# Designing a helical minibinder against a bacterial cytidylyltransferase

## The site and the starting binder

How does a bundle of helices grip a surface made partly of loop? The chosen site on bacterial 2-C-methyl-D-erythritol 4-phosphate cytidylyltransferase mixes exposed backbone, nonpolar side chains and acidic groups. A binder must cover the nonpolar parts while replacing any hydrogen bonds to water that it takes from the polar ones. Every structure and outcome here is a computational prediction, and none comes from an assay.

Target sequence: MDAVAVIVAAGQGTRMGEKHNKLLLPLGTSTILEFSLELFLKHTGIRKIFLAVASLDRSVFETIIPKEVVLVEGGKRRQDSVHNALLRVLQEKPVPEIVLVHDGARPFCSTELIDRILAAAIEHGAAIPVLPLVDTIRRVTKTKTEVIERSELFTVQTPQGFRTELLKDASMQALANNLIVTDDASLVEKNGGSVATVEGEPKNIKITTPADLERADWILSPKNKLS

Starting binder, 88 residues: GSERDKKLEKEFKRLERKALKALEDYVKYTKENGNPADDEEANKLYKKALLFLYQMMKVARKVSNPKVVERMAKVLKKERKAMLKVSQ

In silico complex, binder last:
Amino acid sequence: MDAVAVIVAAGQGTRMGEKHNKLLLPLGTSTILEFSLELFLKHTGIRKIFLAVASLDRSVFETIIPKEVVLVEGGKRRQDSVHNALLRVLQEKPVPEIVLVHDGARPFCSTELIDRILAAAIEHGAAIPVLPLVDTIRRVTKTKTEVIERSELFTVQTPQGFRTELLKDASMQALANNLIVTDDASLVEKNGGSVATVEGEPKNIKITTPADLERADWILSPKNKLS
Amino acid sequence: GSERDKKLEKEFKRLERKALKALEDYVKYTKENGNPADDEEANKLYKKALLFLYQMMKVARKVSNPKVVERMAKVLKKERKAMLKVSQ
């Protein structure tokens, strides 16, 4: 199997104020970024890692990341950052069969989840990890609320896995049609492809708020590794 | 062994002091001057704080003494709190 990982560390979701990238914040004895990179650095099925960063972060990232990680310029939107990284991936010789796309803010993905995504992407062309909703879901408008049946509703995580050519074609078509999406699998679906799902992981949280950092500290605590 | 560990622990303590000083300088500057994205002095102080922190982390990982890991963890938590406060 020949796979690479694209890790997204650019865009508004990574900002903390005007200049700070929250992925550089300490977590345990490391940083959020280092945890996210380590997931793929240690995985024997991943040949190379591409890290998309905002231009204002580049000089710091060049200093601190392992040299084997390829830095790529991020774009205005997450989608643009992924597209830029994909263009760089396509310059690899050979071009990898599979591309994983992962949020840099998800430090706790397991090797087992990566394996499930790789297998499903090989078999089905595209795969995403999902978790069922646990809370009651309501649609709320200015005039009313309505309970939405949650049995068919799921939250989506990363890594998302794709056959390289499938993601390439979808990303190019999205540019041509000015299509904007919230995740990478949506590009494939709107280009006529199908996307498989695999079971996600409750610990595979995206760190976006200070409360998420407290949850991350709890996940790392030795006392809480009984599950 | 133990002679290599003694040298690494001395280096860790030196880097710990530099990381804490760099953090203090950054916090003091931004408290007095704000932290706009185009402030070159704030950017230099931020990068210096991060670089010393990373250097300290690299050395601490080479030391077998678990008390060094505990001290590093305390410095990392202090830096995280300070960075969150500065960035609002």
């Amino acid at each position: 199997m020949d796979a690479v990982a694209v890790i997204v560390a650019a865009g508004q979701g990574t900002r903390m104020g005007e200049k700070h990238n929250k992925l550089l914040l300490p977590l345990g004895t490391s940083t959020i970024l280092e945890f996210s990179l380590e997931l793929f650095l240690k995985h024997t099925g991943i040949r190379k890692i591409f890290l998309a960063v905002a231009s204002l972060d580049r000089s710091v990232f060049e200093t601190i990341i392992p040299k084997e990680v390829v830095l790529v310029e991020g774009g205005k939107r997450r989608q643009d950052s992924v597209h830029n990284a994909l263009l760089r991936v396509l310059q690899e010789k050979p071009v990898p069969e599979i591309v994983l796309v992962h949020d840099g803010a998800r430090p706790f993905c397991s090797t087992e989840l990566i394996d499930r995504i790789l297998a499903a992407a090989i078999e089905h062309g595209a795969a995403i990890p999902v978790l069922p909703l646990v809370d009651t879901i309501r649609r709320v408008t200015k005039t009313k609320t309505e309970v939405i049946e949650r049995s068919e509703l799921f939250t989506v995580q990363t890594p998302q896995g794709f056959r390289t050519e499938l993601l390439k074609d979808a990303s190019m078509q999205a540019l041509a049609n000015n299509l904007i999406v919230t995740d990478d699998a949506s590009l494939v679906e709107k280009n006529g492809g199908s996307v498989a799902t695999v079971e996600g992981e409750p610990k595979n949280i995206k760190i976006t708020t200070p409360a998420d950092l407290e949850r991350a500290d709890w996940i790392l605590s030795p006392k809480n590794k009984l599950s | 062994g133990s002679e290599r560990d003694k040298k690494l622990e001395k280096e860790f303590k030196r880097l710990e002091r530099k990381a804490l000083k760099a953090l203090e300088d950054y916090v003091k500057y931004t408290k007095e001057n704000g932290n706009p994205a185009d402030d070159e002095e704030a950017n230099k102080l931020y990068k210096k704080a991060l670089l010393f922190l990373y250097q300290m982390m690299k050395v601490a990982r080479k030391v077998s003494n678990p008390k060094v890991v505990e001290r590093m963890a305390k410095v990392l938590k202090k830096e995280r709190k300070a960075m969150l406060k500065v960035s609002q």

The target presents a long loop from Met16 to Thr31, a helical patch around Val60 and Ile64, and the acidic residues Glu34, Glu214 and Asp217. The binder has three helices and meets the site mainly with helices 2 and 3. Each variant carries substitutions in the binder and is compared with the current lead, initially the starting design.

## Helix 1 and the nonpolar patches

R4E, near the start of helix 1, ranks about the same as the starting design. Neither arginine nor glutamate holds a steady contact with the target here, so the charge reversal has little to act on. It is not kept.

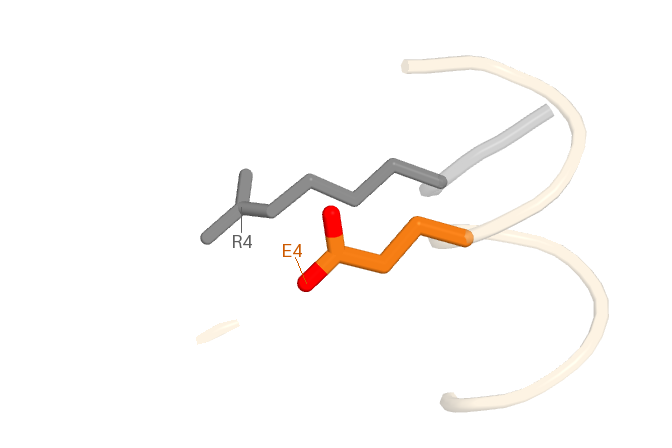
R4E, with no target residue near enough to draw; close-ups show the old side chain in gray, the new in orange and target residues in blue. The close-ups each come from a single predicted structure, whose polar contacts are dashed; only those that persist from model to model count as bonds in the text.

Pairing R4E with Y54I in helix 2 ranks far worse. Tyr54 lies against the target's Thr31 and Ile64, while the smaller isoleucine reaches only Ile64. Binder residues 36, 37 and 43 also lose hydrogen bonds to the target's Glu18 and Lys19. Since R4E alone is neutral, Y54I is the likely cause in this background.

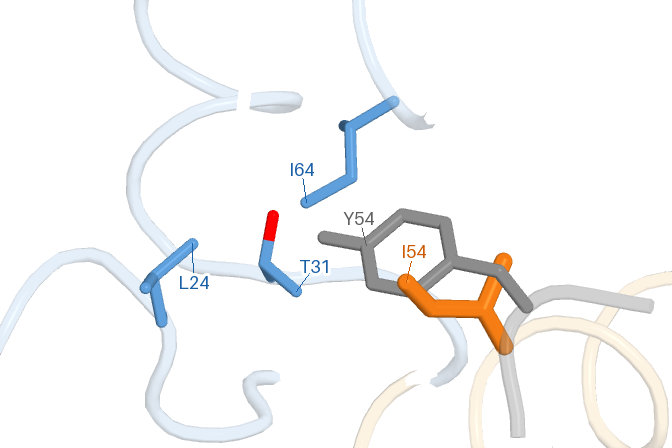
Y54I beside the target's Leu24, Thr31 and Ile64.

With L50M in helix 2 and M72P in helix 3, the modelled interface deteriorates severely. Leu50 and Met72 had touched the target's Val60 and Thr29, respectively, and the variant cannot be placed reliably. Proline lacks the amide hydrogen that a helix needs, making it a suspect, but the two effects cannot be separated.

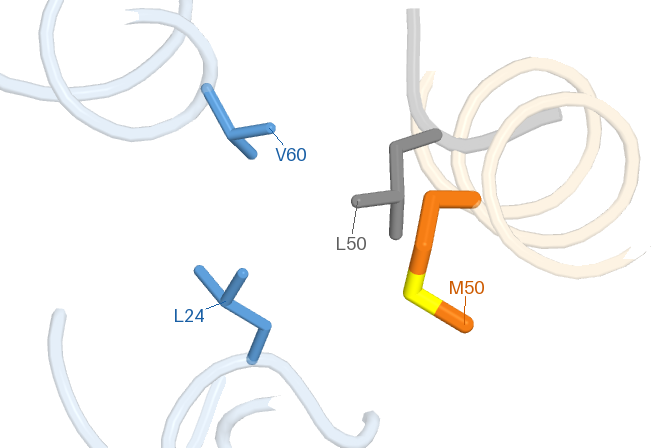
L50M with the target's Leu24 and Val60.

## Helices 2 and 3 and the target's acidic groups

R80E, in helix 3, is predicted to impair binding greatly. Arg80 rests against the target's Leu25, Pro26 and Leu213, donates a hydrogen bond to the Pro26 backbone and forms a salt bridge with Asp217. With glutamate, no dependable binding mode emerges. It cannot donate that bond, and its charge probably repels Asp217.

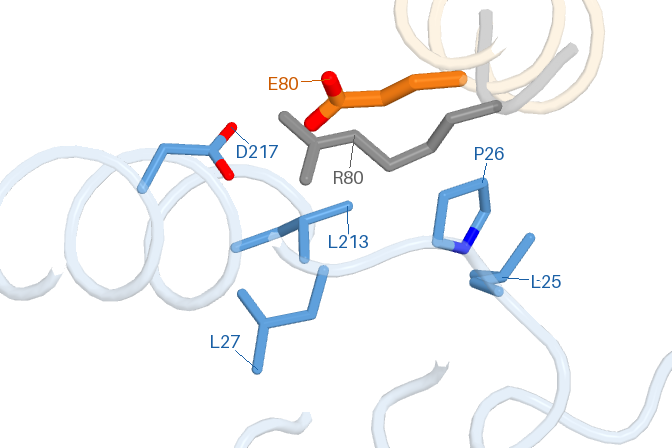
R80E among the target's Leu25, Pro26, Leu213 and Asp217.

K47H, in helix 2, ranks better. Lys47 hydrogen-bonds to the target's Ser59; histidine bonds to Asp57 instead and keeps the contact with Val60. The binder shifts, giving up hydrogen bonds to the target's Glu18 and Lys19. In exchange, its Asn43 bonds to the backbone of the target's Leu56, and its Leu51 meets Val60 and Ile64. The compact imidazole may let helix 2 sit more snugly on this patch. This variant becomes the current lead.

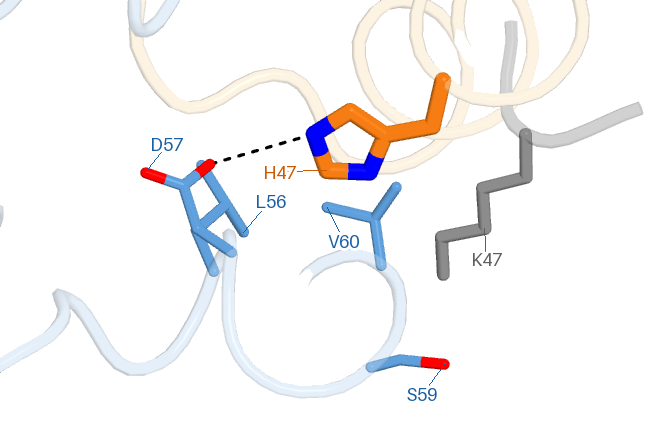
K47H near the target's Leu56, Asp57, Ser59 and Val60.

P66A, early in helix 3, leaves the score essentially level. Neither residue engages the target steadily, and small gains and losses along the target's loop appear to cancel. Pro66 stays.

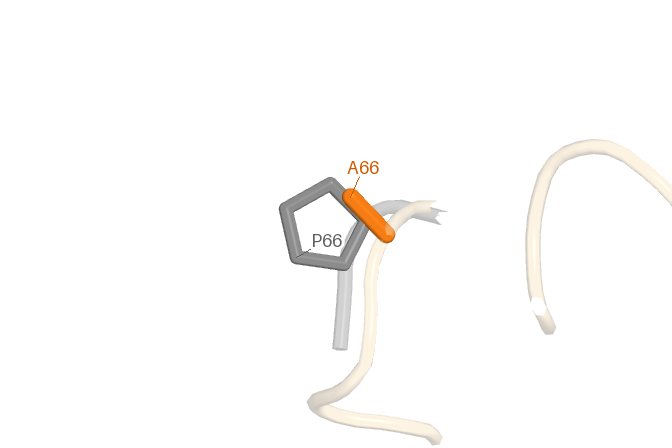
P66A, with no target residue close enough to be drawn.

N35Q, in the loop after helix 1, combined with R80Y is inferior by the score. Gln35 touches the target's Lys19 as asparagine does. Tyr80 retains the contacts with the target's Leu25, Pro26 and Leu213, but loses the backbone hydrogen bond and the Asp217 salt bridge. That loss plausibly outweighs a new bridge from binder Lys81 to target Glu214, although N35Q may contribute.

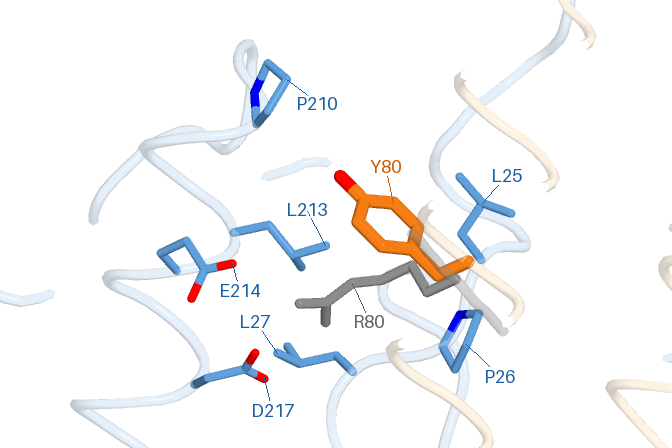
R80Y with the target's Leu25, Pro26, Leu213 and Asp217.

## Helix 2 and the positions around it

N43Q with Y46K, both in helix 2, ranks far worse. In the current lead, Asn43 hydrogen-bonds to the target's His20 and Leu56 backbone, and Tyr46 lies against His20. The variant has no well-defined position on the target. A longer amide may miss those partners, or a lysine may suit the surroundings of the target's Lys19 poorly.

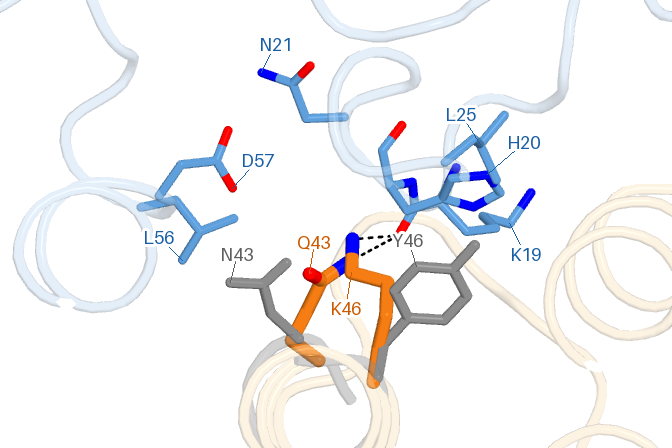
Y46K and N43Q near the target's Lys19, His20, Leu56 and Asp57.

Y54I alone, now on the His47 lead, is predicted to impair binding markedly. Here Tyr54 hydrogen-bonds to the target's Glu34 and Ile64 backbone. Isoleucine touches Thr31 and Ile64 but has no hydroxyl for those bonds. The binder's Leu51 also loses the target's Val60 and Ile64, and its Leu53 loses Pro26, suggesting that helix 2 sits less well in this background.

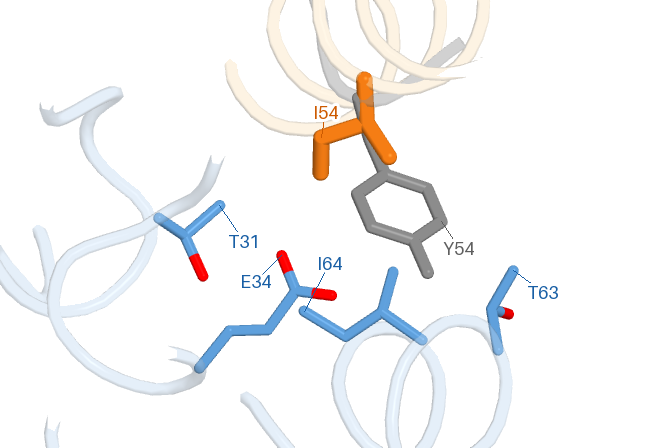
Y54I among the target's Thr31, Glu34, Thr63 and Ile64.

E24K in helix 1 and F52Y in helix 2 together make no appreciable difference to the ranking. Neither position contacts the target steadily before or after, and the pair is not carried forward.

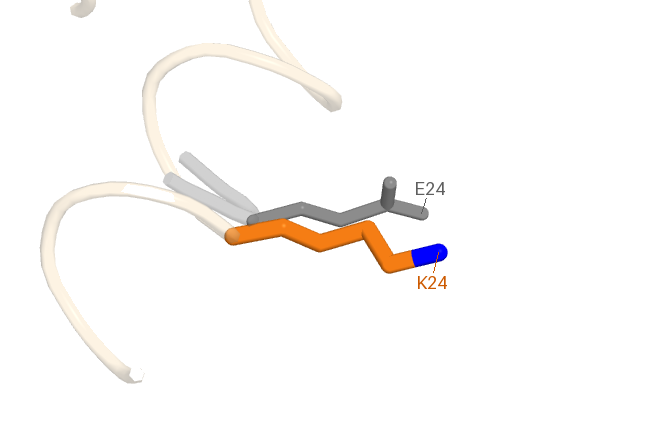
E24K, with no target residue within drawing range.

A82V, in helix 3, also ranks level with the current lead. Neither side chain has a steady target partner, and the lost contact between binder Leu84 and target Met16 seems to cost little. Ala82 remains.

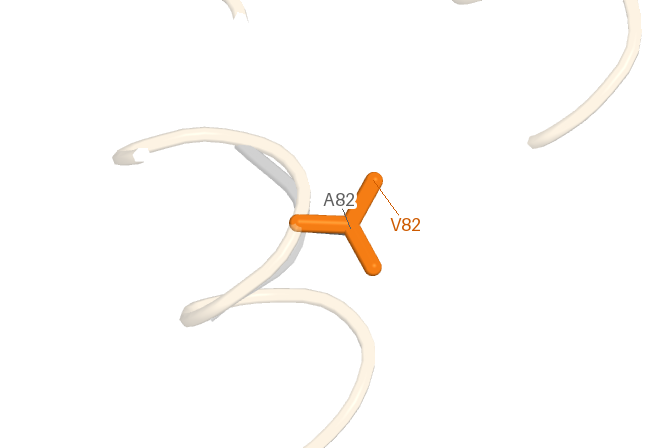
A82V, with no target residue nearby to show.

When N43Q accompanies M57D in helix 2, the modelled interface deteriorates sharply. No reliable arrangement replaces the hydrogen bonds of Asn43 or the contacts of Met57 with the target's Pro26, Thr29, Ser30 and Thr31. Burying a carboxylate there would probably be costly. However, both variants containing N43Q lose their placement, so aspartate cannot be singled out.

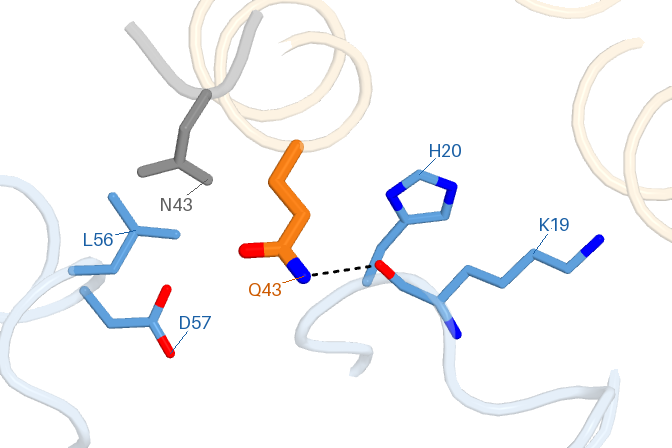
N43Q near the target's Lys19, His20, Leu56 and Asp57.

A19L in helix 1, together with Y54I, is superior by the score. Ile54 touches the target's Ile64 and again lacks the tyrosine's hydrogen bonds, while binder Lys58 gains one to the target's Thr63 backbone. Position 19 has no steady target contact as alanine or leucine, so the contacts do not readily explain the gain.

Yet Y54I alone on the same lead ranks far worse, so Leu19 makes the difference when Ile54 is present. It may alter packing within the bundle and thus how helix 2 is presented; A19L is not tested alone. Both substitutions join His47 in the current lead.

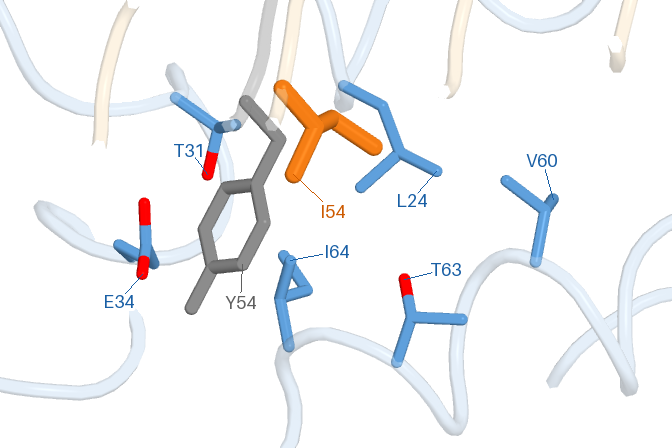
Y54I with the target's Leu24, Thr31, Glu34, Val60, Thr63 and Ile64.

L53V with R61P, both in helix 2, ranks far worse. Leu53 covers the target's Pro26, which the shorter valine only grazes. Arg61 hydrogen-bonds to the target's Thr29 backbone and pairs with Glu34, whereas proline does neither and hardly reaches Thr29. Lost contacts and a distorted helix could both contribute.

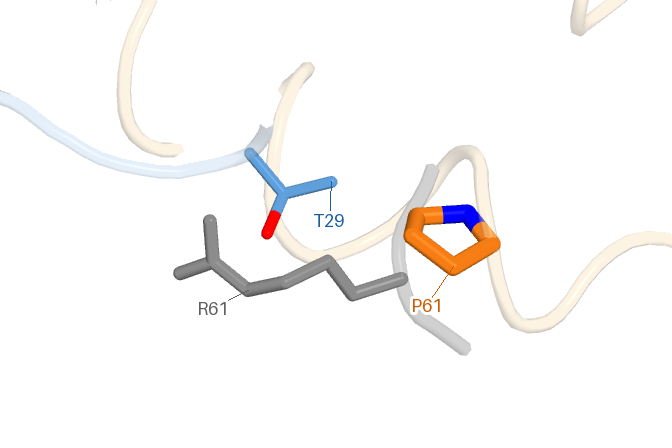
R61P beside the target's Thr29, with the old binder laid onto the new pose.

Y46T and A60N, at opposite ends of helix 2, are far inferior by the score. Thr46 meets the target's Lys19 instead of His20, and binder Tyr26 loses His20 too. Asn60 scarcely touches the target's Thr29, against which alanine fits. New hydrogen bonds to the target's Lys19 apparently do not compensate, and either substitution could be responsible.

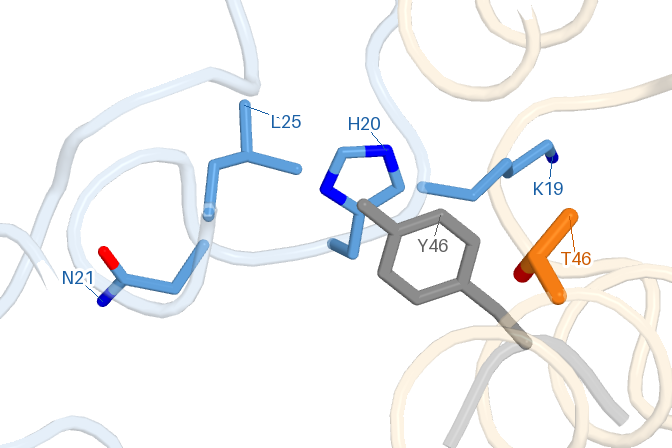
Y46T near the target's Lys19, His20, Asn21 and Leu25.

## The binding face of helix 3

K77Y has no clear effect on predicted binding. Lys77 forms salt bridges with the target's Glu214 and Asp217. Tyrosine lies against both and hydrogen-bonds to Glu214, while binder Arg80 gains a bridge to Glu214, perhaps offsetting the lost charge. The current lead keeps lysine.

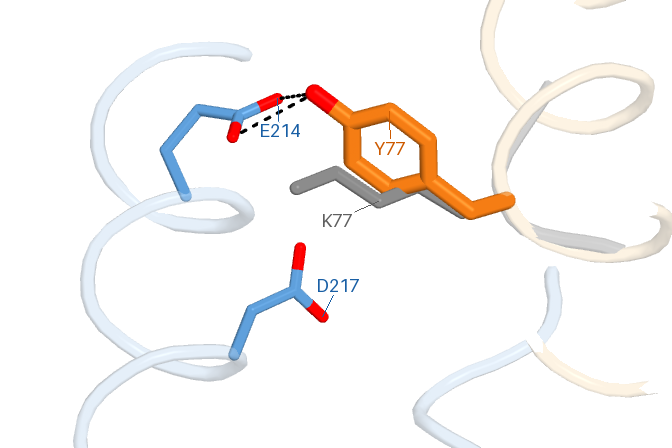
K77Y facing the target's Glu214 and Asp217.

N35Q combined with L76A ranks worse. Gln35 preserves the contact with the target's Lys19. Leu76 spans the target's Pro26 and Thr29, but alanine reaches only Pro26, and binder Met57 loses target Thr31. Thinner packing is a reasonable explanation, though N35Q is again not isolated.

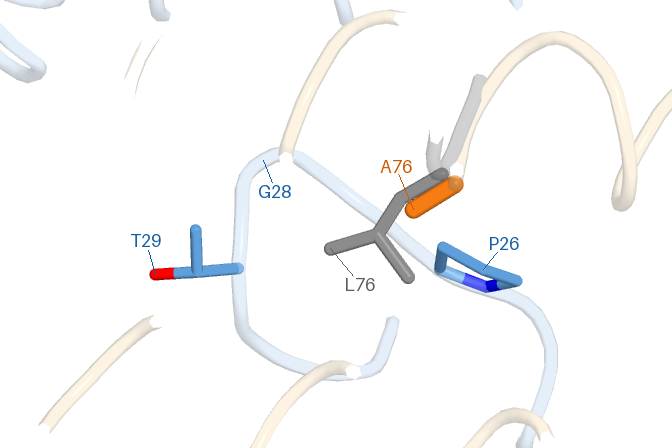
L76A against the target's Pro26, Gly28 and Thr29.

With L76F alone, the modelled interface deteriorates. Phenylalanine still touches the target's Pro26 and Thr29, but binder Leu51 loses target Val60, and binder Lys77 loses its bridge to target Asp217. The larger ring may nudge the bundle out of place. Together with the alanine variant, this suggests a space suited to leucine.

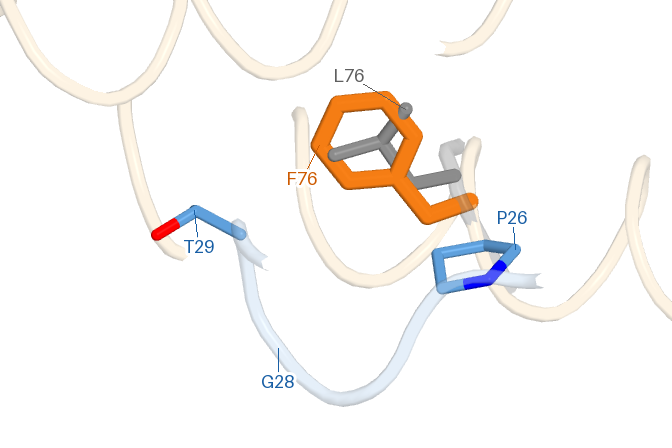
L76F against the target's Pro26, Gly28 and Thr29.

## The whole interface

The best design carries A19L, K47H and Y54I. It ranks far better than the starting design, and its interface is predicted with confidence.

Final binder: GSERDKKLEKEFKRLERKLLKALEDYVKYTKENGNPADDEEANKLYHKALLFLIQMMKVARKVSNPKVVERMAKVLKKERKAMLKVSQ

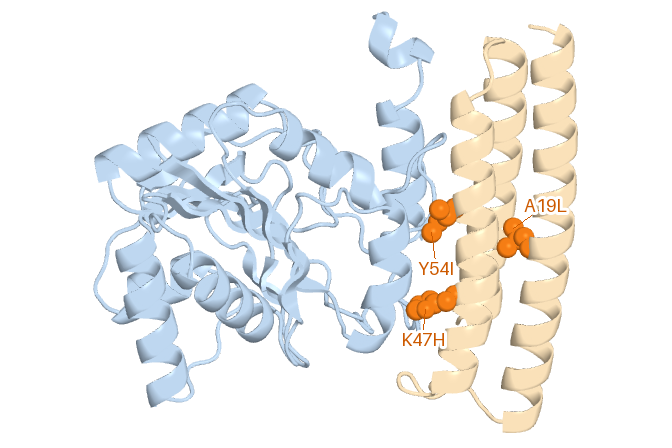
The final complex, with the target in pale blue, the binder in pale orange and side chains that differ from the start as orange spheres.

The predictions favor a nonpolar centre, with binder Leu50, Leu51 and Ile54 on the target's Val60 to Ile64 patch and binder Leu53, Met57, Ala60 and Leu76 on its Pro26 to Thr31 loop. Ile54 is favored only alongside Leu19; otherwise tyrosine ranks much better.

Around this centre, the models favor His47 bonding to the target's Asp57, and arginines at 61 and 80 that each join a target carboxylate to the loop backbone. Binder position 77 accepts lysine or tyrosine. On weaker evidence, from paired substitutions, Asn43 is worth keeping beside the target's Leu56 and Tyr46 beside its His20, as is Arg61.

The predictions argue against an acid at binder position 80 and a bulky ring at 76. They also suggest caution with proline inside the contacting helices, buried charge at 57 and shorter side chains over the target's loop.